The target was a DUF2829 domain-containing protein from the Rhizobium/Agrobacterium group.

Target sequence: MAERQKTFGEALEALMGGQCVRRAGWNGKGMFVYRHVFAPAAVPGIVLDGSAVSFASTFVLFTAQKVHQPGWNASQPDMHATDWEILSAVDILASQV

Starting minibinder sequence: ESFEEIVDAGFRAYMHWLSEGIDDREVFSQLLLPAARAAYGPNAEREYQELKRRVYELAEAAQ

Folding the sequences together gives this model.
């Protein structure tokens, strides 16, 4: 069940807990943000002995063009908003119809 | 939300994306995988594969 009318602080807590969030006021259909945690991996040409590299996590915006865009940053309006929603799997899927 | 509710919602979204001409492999990776992770965590590979299988079965039955 979707949780609505959340503050940015509540949305950020949900993101850090692995949930997806969106603002009710966003005009792009089906957009949401989630946190992606990278598995360590070798990076050819950077670490010559084949050792895995650790990566910092990132927030990712799923755009209206159905693109997973890493590096989402909250804007000042996003940080002050109280229309954040925490999405269930059903909410994510329903938003794409 | 139950797994069956997710399957049903996934089937409707799958059929909608297909109706817009999106390749079914993209629907699985771009829509069903994120949904499985939202419900079952970042390591939800088994749940994703089962969701994919169940949505495909519904799509076949709808023909």
């Amino acid at each position: 069940m979707a949780e609505r009318q959340k503050t940015f602080g509540e949305a950020l807590e949900a993101l850090m807990g692995g949930q997806c969030v969106r603002r009710a006021g966003w005009n792009g259909k089906g957009m949401f943000v989630y946190r992606h945690v990278f598995a360590p991996a070798a990076v050819p040409g950077i670490v010559l002995d084949g050792s895995a590299v650790s990566f910092a996590s990132t927030f990712v915006l799923f755009t209206a063009q159905k693109v997973h865009q890493p590096g989402w940053n909250a804007s000042q309006p996003d940080m002050h908003a109280t229309d954040w929603e925490i999405l269930s799997a059903v909410d994510i899927l329903a938003s794409q119809v | 939300e139950s797994f069956e509710e997710i399957v049903d919602a996934g089937f409707r979204a799958y059929m909608h994306w297909l109706s817009e001409g999106i390749d079914d492999r993209e629907v699985f990776s771009q829509l069903l995988l994120p949904a499985a992770r939202a419900a079952y965590g970042p390591n939800a590979e088994r749940e994703y594969q089962e969701l994919k299988r169940r949505v495909y079965e519904l799509a076949e039955a709808a023909q």

All structures and binding outcomes below were predicted by computer, and none was measured.

## Step 1: Glu5Lys/Ala39Leu

The double mutant Glu5Lys/Ala39Leu was predicted to bind worse than the starting design, which remained the current lead. Binder Glu5, in helix 1, had grazed target Val90, and binder Ala39, in helix 2, had grazed target Ala89. The variant could not be placed reliably on the target, so the effects of charge reversal and added bulk could not be told apart.

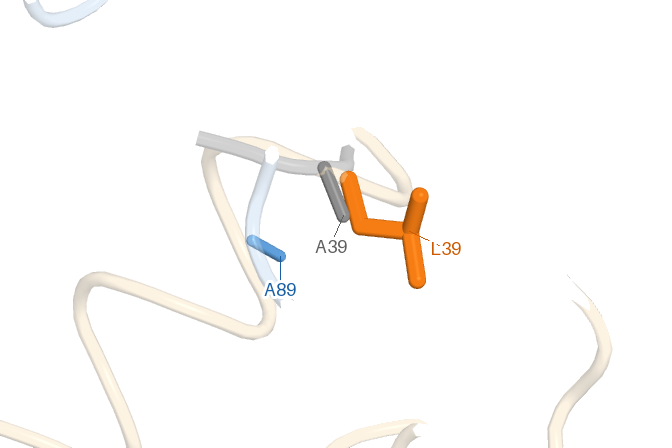
Ala39Leu is shown beside target Ala89, with the old side chain in gray, the new one in orange and the target in blue. Here and below, any dashes link polar atoms that lie close in one sampled model; a bond that most other predictions lack is treated as absent in the text.

## Step 2: Glu1His

Glu1His underperformed in silico and was dropped. The binder's N-terminal glutamate had hydrogen-bonded to target Ser88 and to the backbone of Ala89 and Val90, where a target helix begins. Histidine only rested against Val90, and binder Ala9 lost its contact with that residue. A carboxylate suits the free backbone NH groups at the start of a helix, which probably explains the loss.

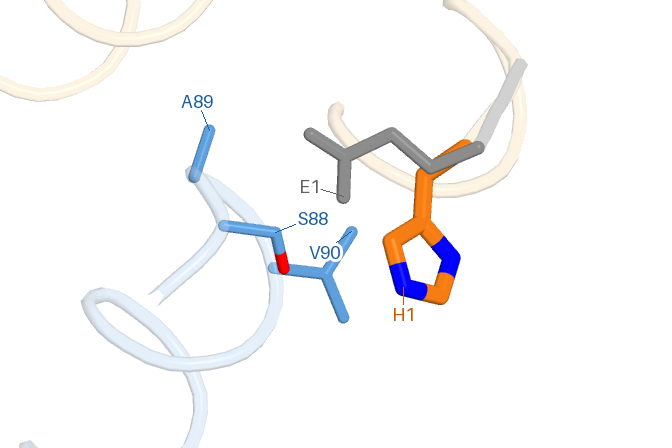
Glu1His is shown with target Ser88, Ala89 and Val90.

## Step 3: His16Trp/Leu31His

With His16Trp/Leu31His, predicted binding was essentially unchanged, and the current lead was kept. In helix 1, binder Trp16 lay against target Val97 as histidine had. In helix 2, binder Leu31 had contacted target Leu93 and Gln96, whereas His31 met Phe62, His68 and Gln96 and hydrogen-bonded to the last. Binder Ala38 reached target Ala89, but binder Trp17 lost target Phe62 and Lys66, and binder Ile22 also lost Lys66. These changes may have cancelled out.

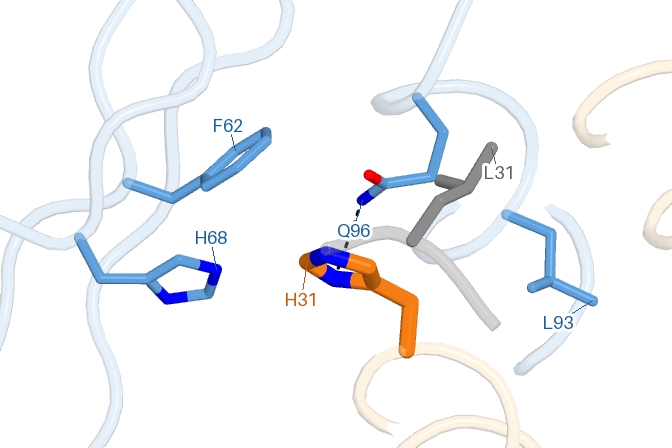
Leu31His is shown with target Phe62, His68, Leu93 and Gln96.

## Step 4: Glu1Asp

Glu1Asp made no appreciable difference in silico and was not adopted. The shorter acid packed only against target Val90 but kept the hydrogen bonds to Ser88 and the Ala89 and Val90 backbone. Together with step 2, this suggested that the carboxylate mattered more than side-chain length.

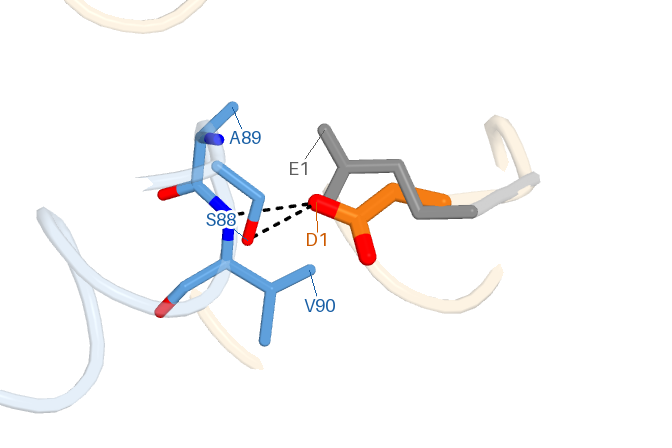
Glu1Asp is shown with target Ser88, Ala89 and Val90.

## Step 5: Asp8Glu/Glu47Pro

Asp8Glu/Glu47Pro gave a predicted gain and became the current lead. Neither binder position, 8 in helix 1 or 47 in helix 3, contacted the target consistently before or after, so the contacts did not explain the result. Glutamate favors helices more than aspartate does, and proline restricts the backbone, so an effect on the binder's own fold was possible.

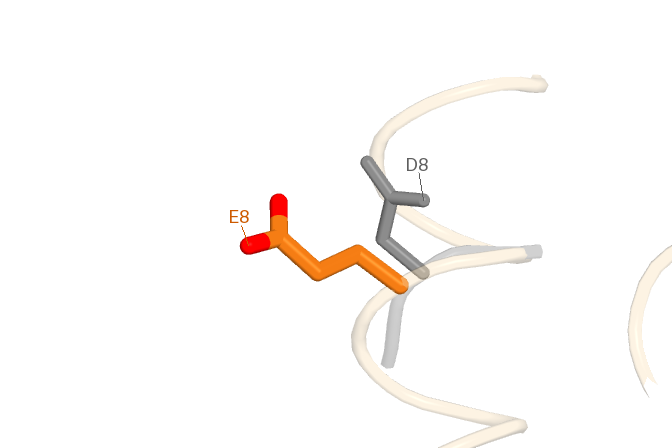
Asp8Glu is shown, with no target residue near enough to be drawn.

## Step 6: Leu32Phe/Pro42Leu

Leu32Phe/Pro42Leu outperformed the current lead in silico, and both mutations were carried forward. In helix 2, binder Leu32 had only brushed target Leu93, while the larger phenylalanine packed against it. Binder loop position 42 had no consistent target contact with either residue. Binder Leu31 gained target Phe32 and Phe62, and binder Ala35 gained target Ala89, although a few contacts went, including binder Trp17's hydrogen bond to the target Gln96 backbone. Fuller hydrophobic packing along helix 2 was a plausible cause, but neither mutation was tested alone.

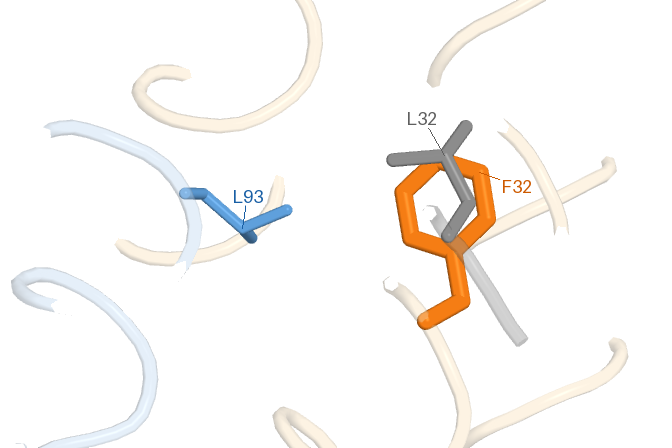
Leu32Phe is shown with target Leu93.

## Step 7: Gln30Leu/Phe32His

Gln30Leu/Phe32His was a much poorer predicted binder and was discarded. Binder Gln30, in helix 2, had touched and hydrogen-bonded to target His68, and binder Phe32 had lain against target Leu93. No dependable binding mode emerged for the variant. Leucine has no side-chain hydrogen bonding, and histidine is a more polar partner for Leu93, so either mutation could have contributed.

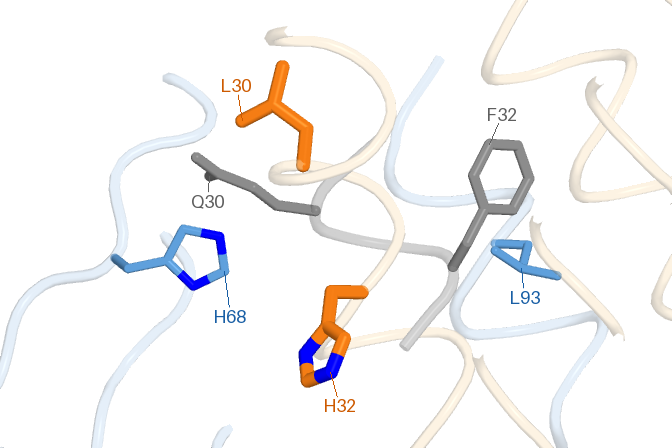
Gln30Leu/Phe32His is shown with target His68 and Leu93.

## Step 8: Gly10Thr/His16Tyr

Gly10Thr/His16Tyr, both in helix 1, produced a large predicted loss, leaving the current lead in place. Binder Thr10 pressed against target Leu93, which glycine had only skimmed, and binder Tyr16 kept histidine's contact with target Val97. These contacts did not account for the loss, though a branched side chain may have been crowded in the space left by glycine.

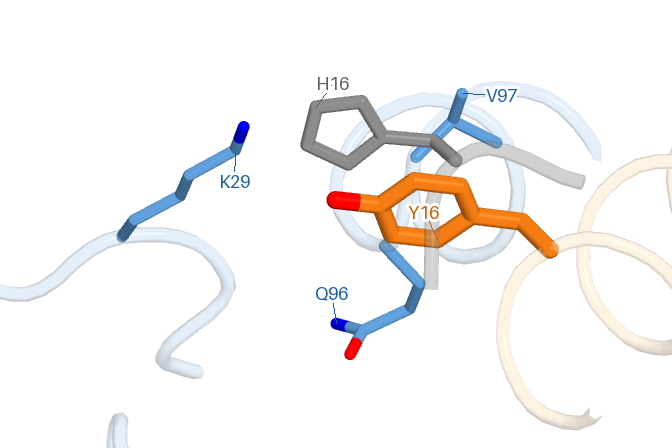
His16Tyr is shown with target Lys29, Gln96 and Val97.

## Step 9: Glu5Leu/Trp17Thr

Glu5Leu/Trp17Thr was predicted to bind worse and was set aside. Binder position 5 stayed in marginal contact with target Val90. Binder Trp17, in helix 1, had spanned target Phe62, Lys66 and Gln96 and hydrogen-bonded to Gln96, whereas threonine scarcely reached Lys66. Removal of the broad indole ring was the likelier cause, although it was not isolated.

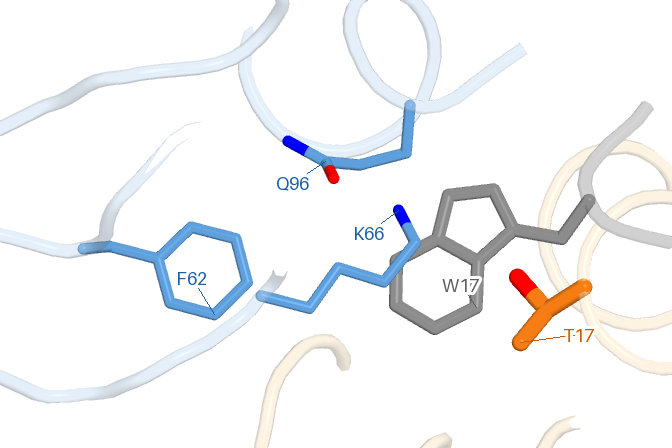
Trp17Thr is shown with target Phe62, Lys66 and Gln96.

## Step 10: Leu31Val

Leu31Val led to a predicted loss and was not retained. Binder Leu31 had bridged target Phe32, Phe62 and Gln96, but valine reached only Phe62, and binder Gln30 lost its hydrogen bond to target His68. New contacts elsewhere, including binder Pro34 with target Tyr34 and binder Ala35 with target Ile92, did not compensate. Since histidine had been tolerated in step 3, position 31 appeared to need reach more than a purely hydrophobic side chain.

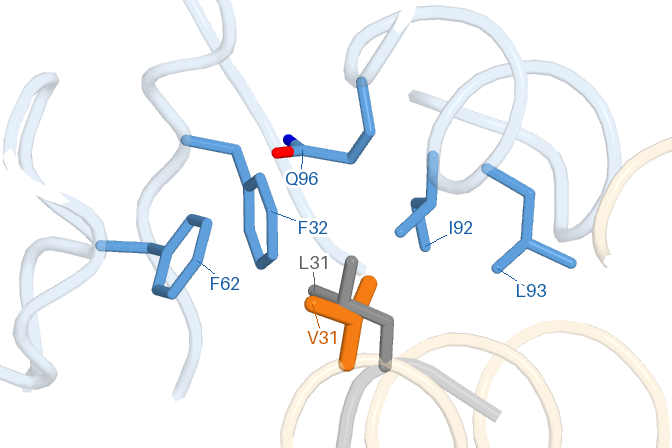
Leu31Val is shown with target Phe32, Phe62, Ile92, Leu93 and Gln96.

## Step 11: Pro34Asn

Pro34Asn was predicted to bind far better and became the current lead. Binder Pro34, within helix 2, had made only glancing contact with target Cys20 and Ile92. Asparagine settled against both and against target Phe32 and Tyr34. Binder Val27 also gained contacts with target Phe62 and His68, including a backbone hydrogen bond to His68, while binder Gln30 lost its own bond to that residue. Asparagine probably filled the site better, and restoring the backbone NH that proline lacks may have helped the helix seat against the target's strands.

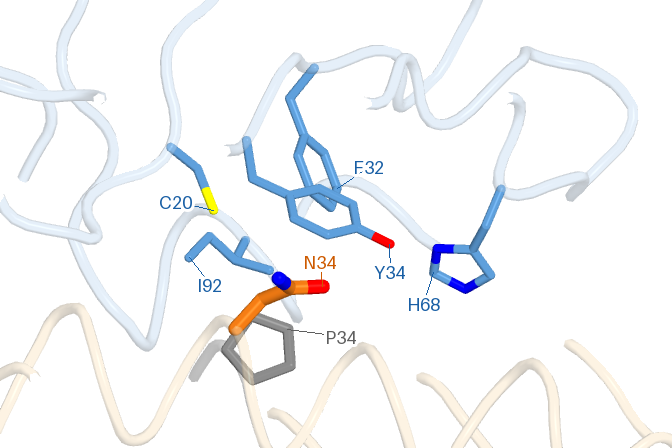
Pro34Asn is shown with target Cys20, Phe32, Tyr34, His68 and Ile92.

## Step 12: Leu42Gly

Leu42Gly underperformed by a wide margin in silico and was dropped. In the current lead, binder Leu42 rested on target Gly17, a contact that glycine could not keep. Farther away, binder Trp17 lost target Phe62 and Lys66, and binder Val27 lost Phe62, though binder Leu31 gained target Leu93. Less hydrophobic cover and a more flexible loop may together have shifted the binder.

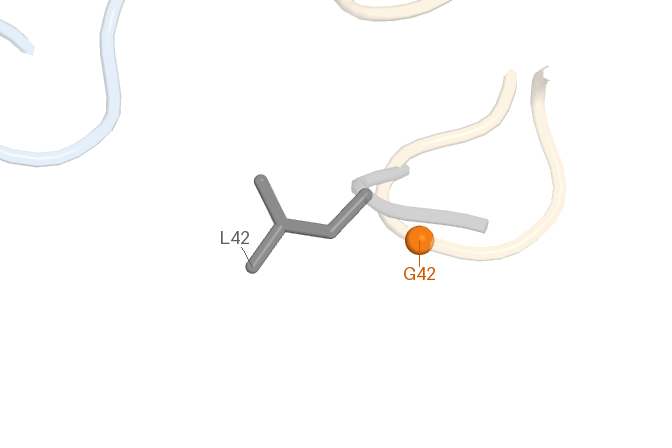
Leu42Gly is shown with the old binder laid onto the new pose and no target residue near enough to be drawn.

## Step 13: Glu1Phe/Gly10Lys

For Glu1Phe/Gly10Lys, predicted binding was far worse, so the current lead stood. The variant had no trustworthy docked position, leaving its contacts unknown. Binder Phe1 lacked the carboxylate that had bonded to target Ser88, Ala89 and Val90, and binder Lys10 put a long, charged side chain near hydrophobic target Leu93. Either could have been responsible.

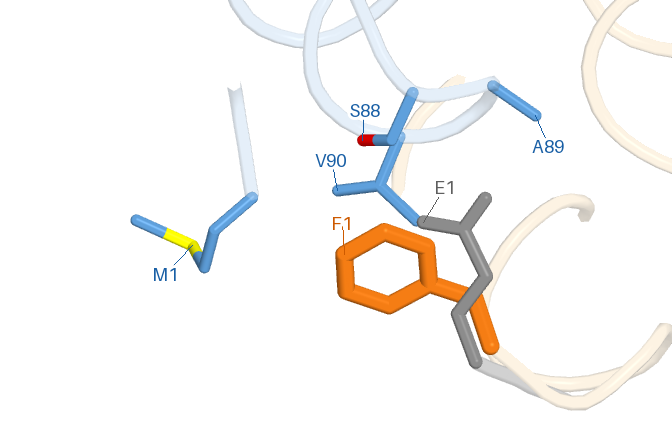
Glu1Phe is shown with target Met1, Ser88, Ala89 and Val90, with the variant laid onto the earlier design's pose.

## Step 14: His16Tyr/Asn34Trp

A large predicted loss followed His16Tyr/Asn34Trp, and neither mutation was kept. Binder Tyr16 still touched target Val97. Binder Trp34 retained target Cys20 and Tyr34 but lost Phe32 and Ile92. Binder Val27 also came away from target His68, and binder Gln30 from target Tyr34, suggesting that tryptophan was too bulky for the site. However, His16Tyr had also featured in the loss at step 8 and could not be excluded.

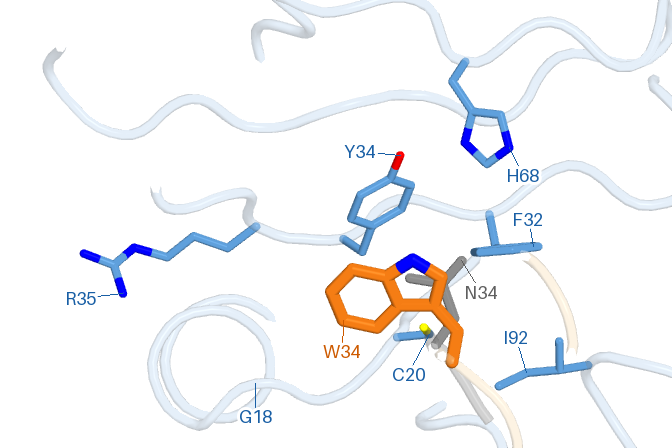
Asn34Trp is shown with target Gly18, Cys20, Phe32, Tyr34, Arg35, His68 and Ile92.

## Step 15: Glu1Ser/Gln30Ser

Glu1Ser/Gln30Ser was a poorer predicted binder and was not taken forward. Binder Ser1 lost glutamate's hydrogen bonds and only brushed target Val90. Binder Ser30 formed a hydrogen bond to target His68 but gave up glutamine's contact with target Tyr34. Binder Val27 packed less against His68, and binder Leu42 left target Gly17. The result again fitted a preference for an acid at position 1, though either mutation could have contributed.

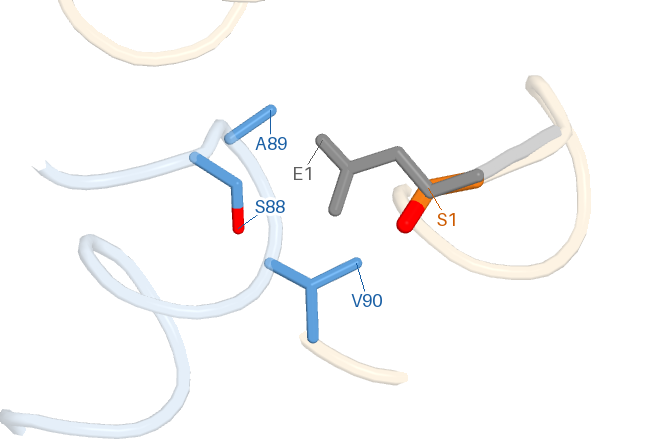
Glu1Ser is shown with target Ser88, Ala89 and Val90.

## Step 16: Arg12Leu

Arg12Leu performed on a par with the current lead in silico and was not adopted. At binder position 12, in helix 1, both side chains only skirted target Val97, which may be why removing the charge mattered little.

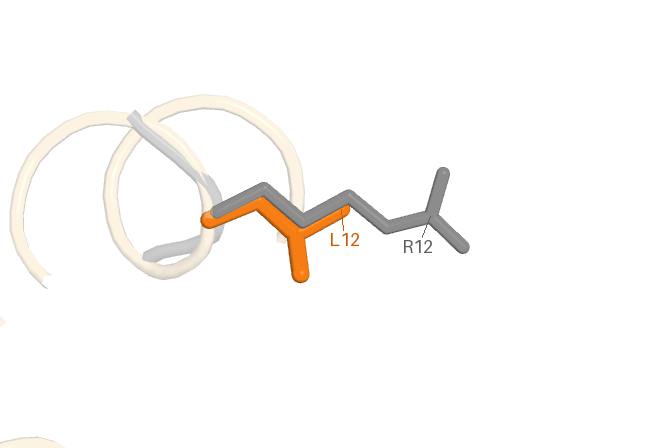
Arg12Leu is shown, with no target residue near enough to be drawn.

## Final design and target preferences

The best design was that of step 11, carrying Asp8Glu/Leu32Phe/Pro34Asn/Pro42Leu/Glu47Pro. It was predicted to bind far better than the starting design, with a confidently modelled interface.

Final sequence: ESFEEIVEAGFRAYMHWLSEGIDDREVFSQLFLNAARAAYGLNAERPYQELKRRVYELAEAAQ

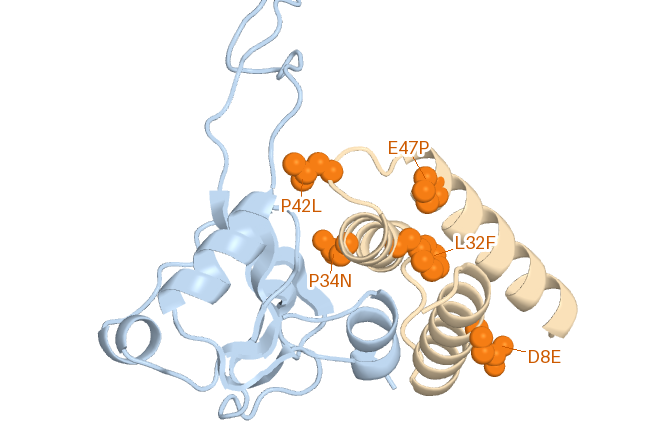
The whole final complex is shown with the target in pale blue, the binder in pale orange and the side chains that differ from the start as orange spheres.

The predictions favored an acid at binder position 1, hydrogen-bonded to target Ser88 and the Ala89 and Val90 backbone. Along helix 2, they favored a side chain with leucine's reach at 31, against target Phe32, Phe62 and Gln96, and a compact asparagine at 34, among target Cys20, Phe32, Tyr34 and Ile92. Leucine was preferred to glycine at 42, over target Gly17. Paired mutations gave less direct support for large aromatics at binder 17, across target Phe62, Lys66 and Gln96, and at binder 32, against target Leu93. Binder Ile6, Ala9, Ala35 and Ala38 covered the target's hydrophobic helix face, and binder Val27 its Phe62 and His68, but these were never varied.

The predictions argued most directly against histidine at binder position 1, valine at 31, proline at 34 and glycine at 42. Larger residues at 10, tyrosine at 16, leucine or serine at 30 and tryptophan at 34 also appeared only in poorer predicted binders, but always alongside a second mutation.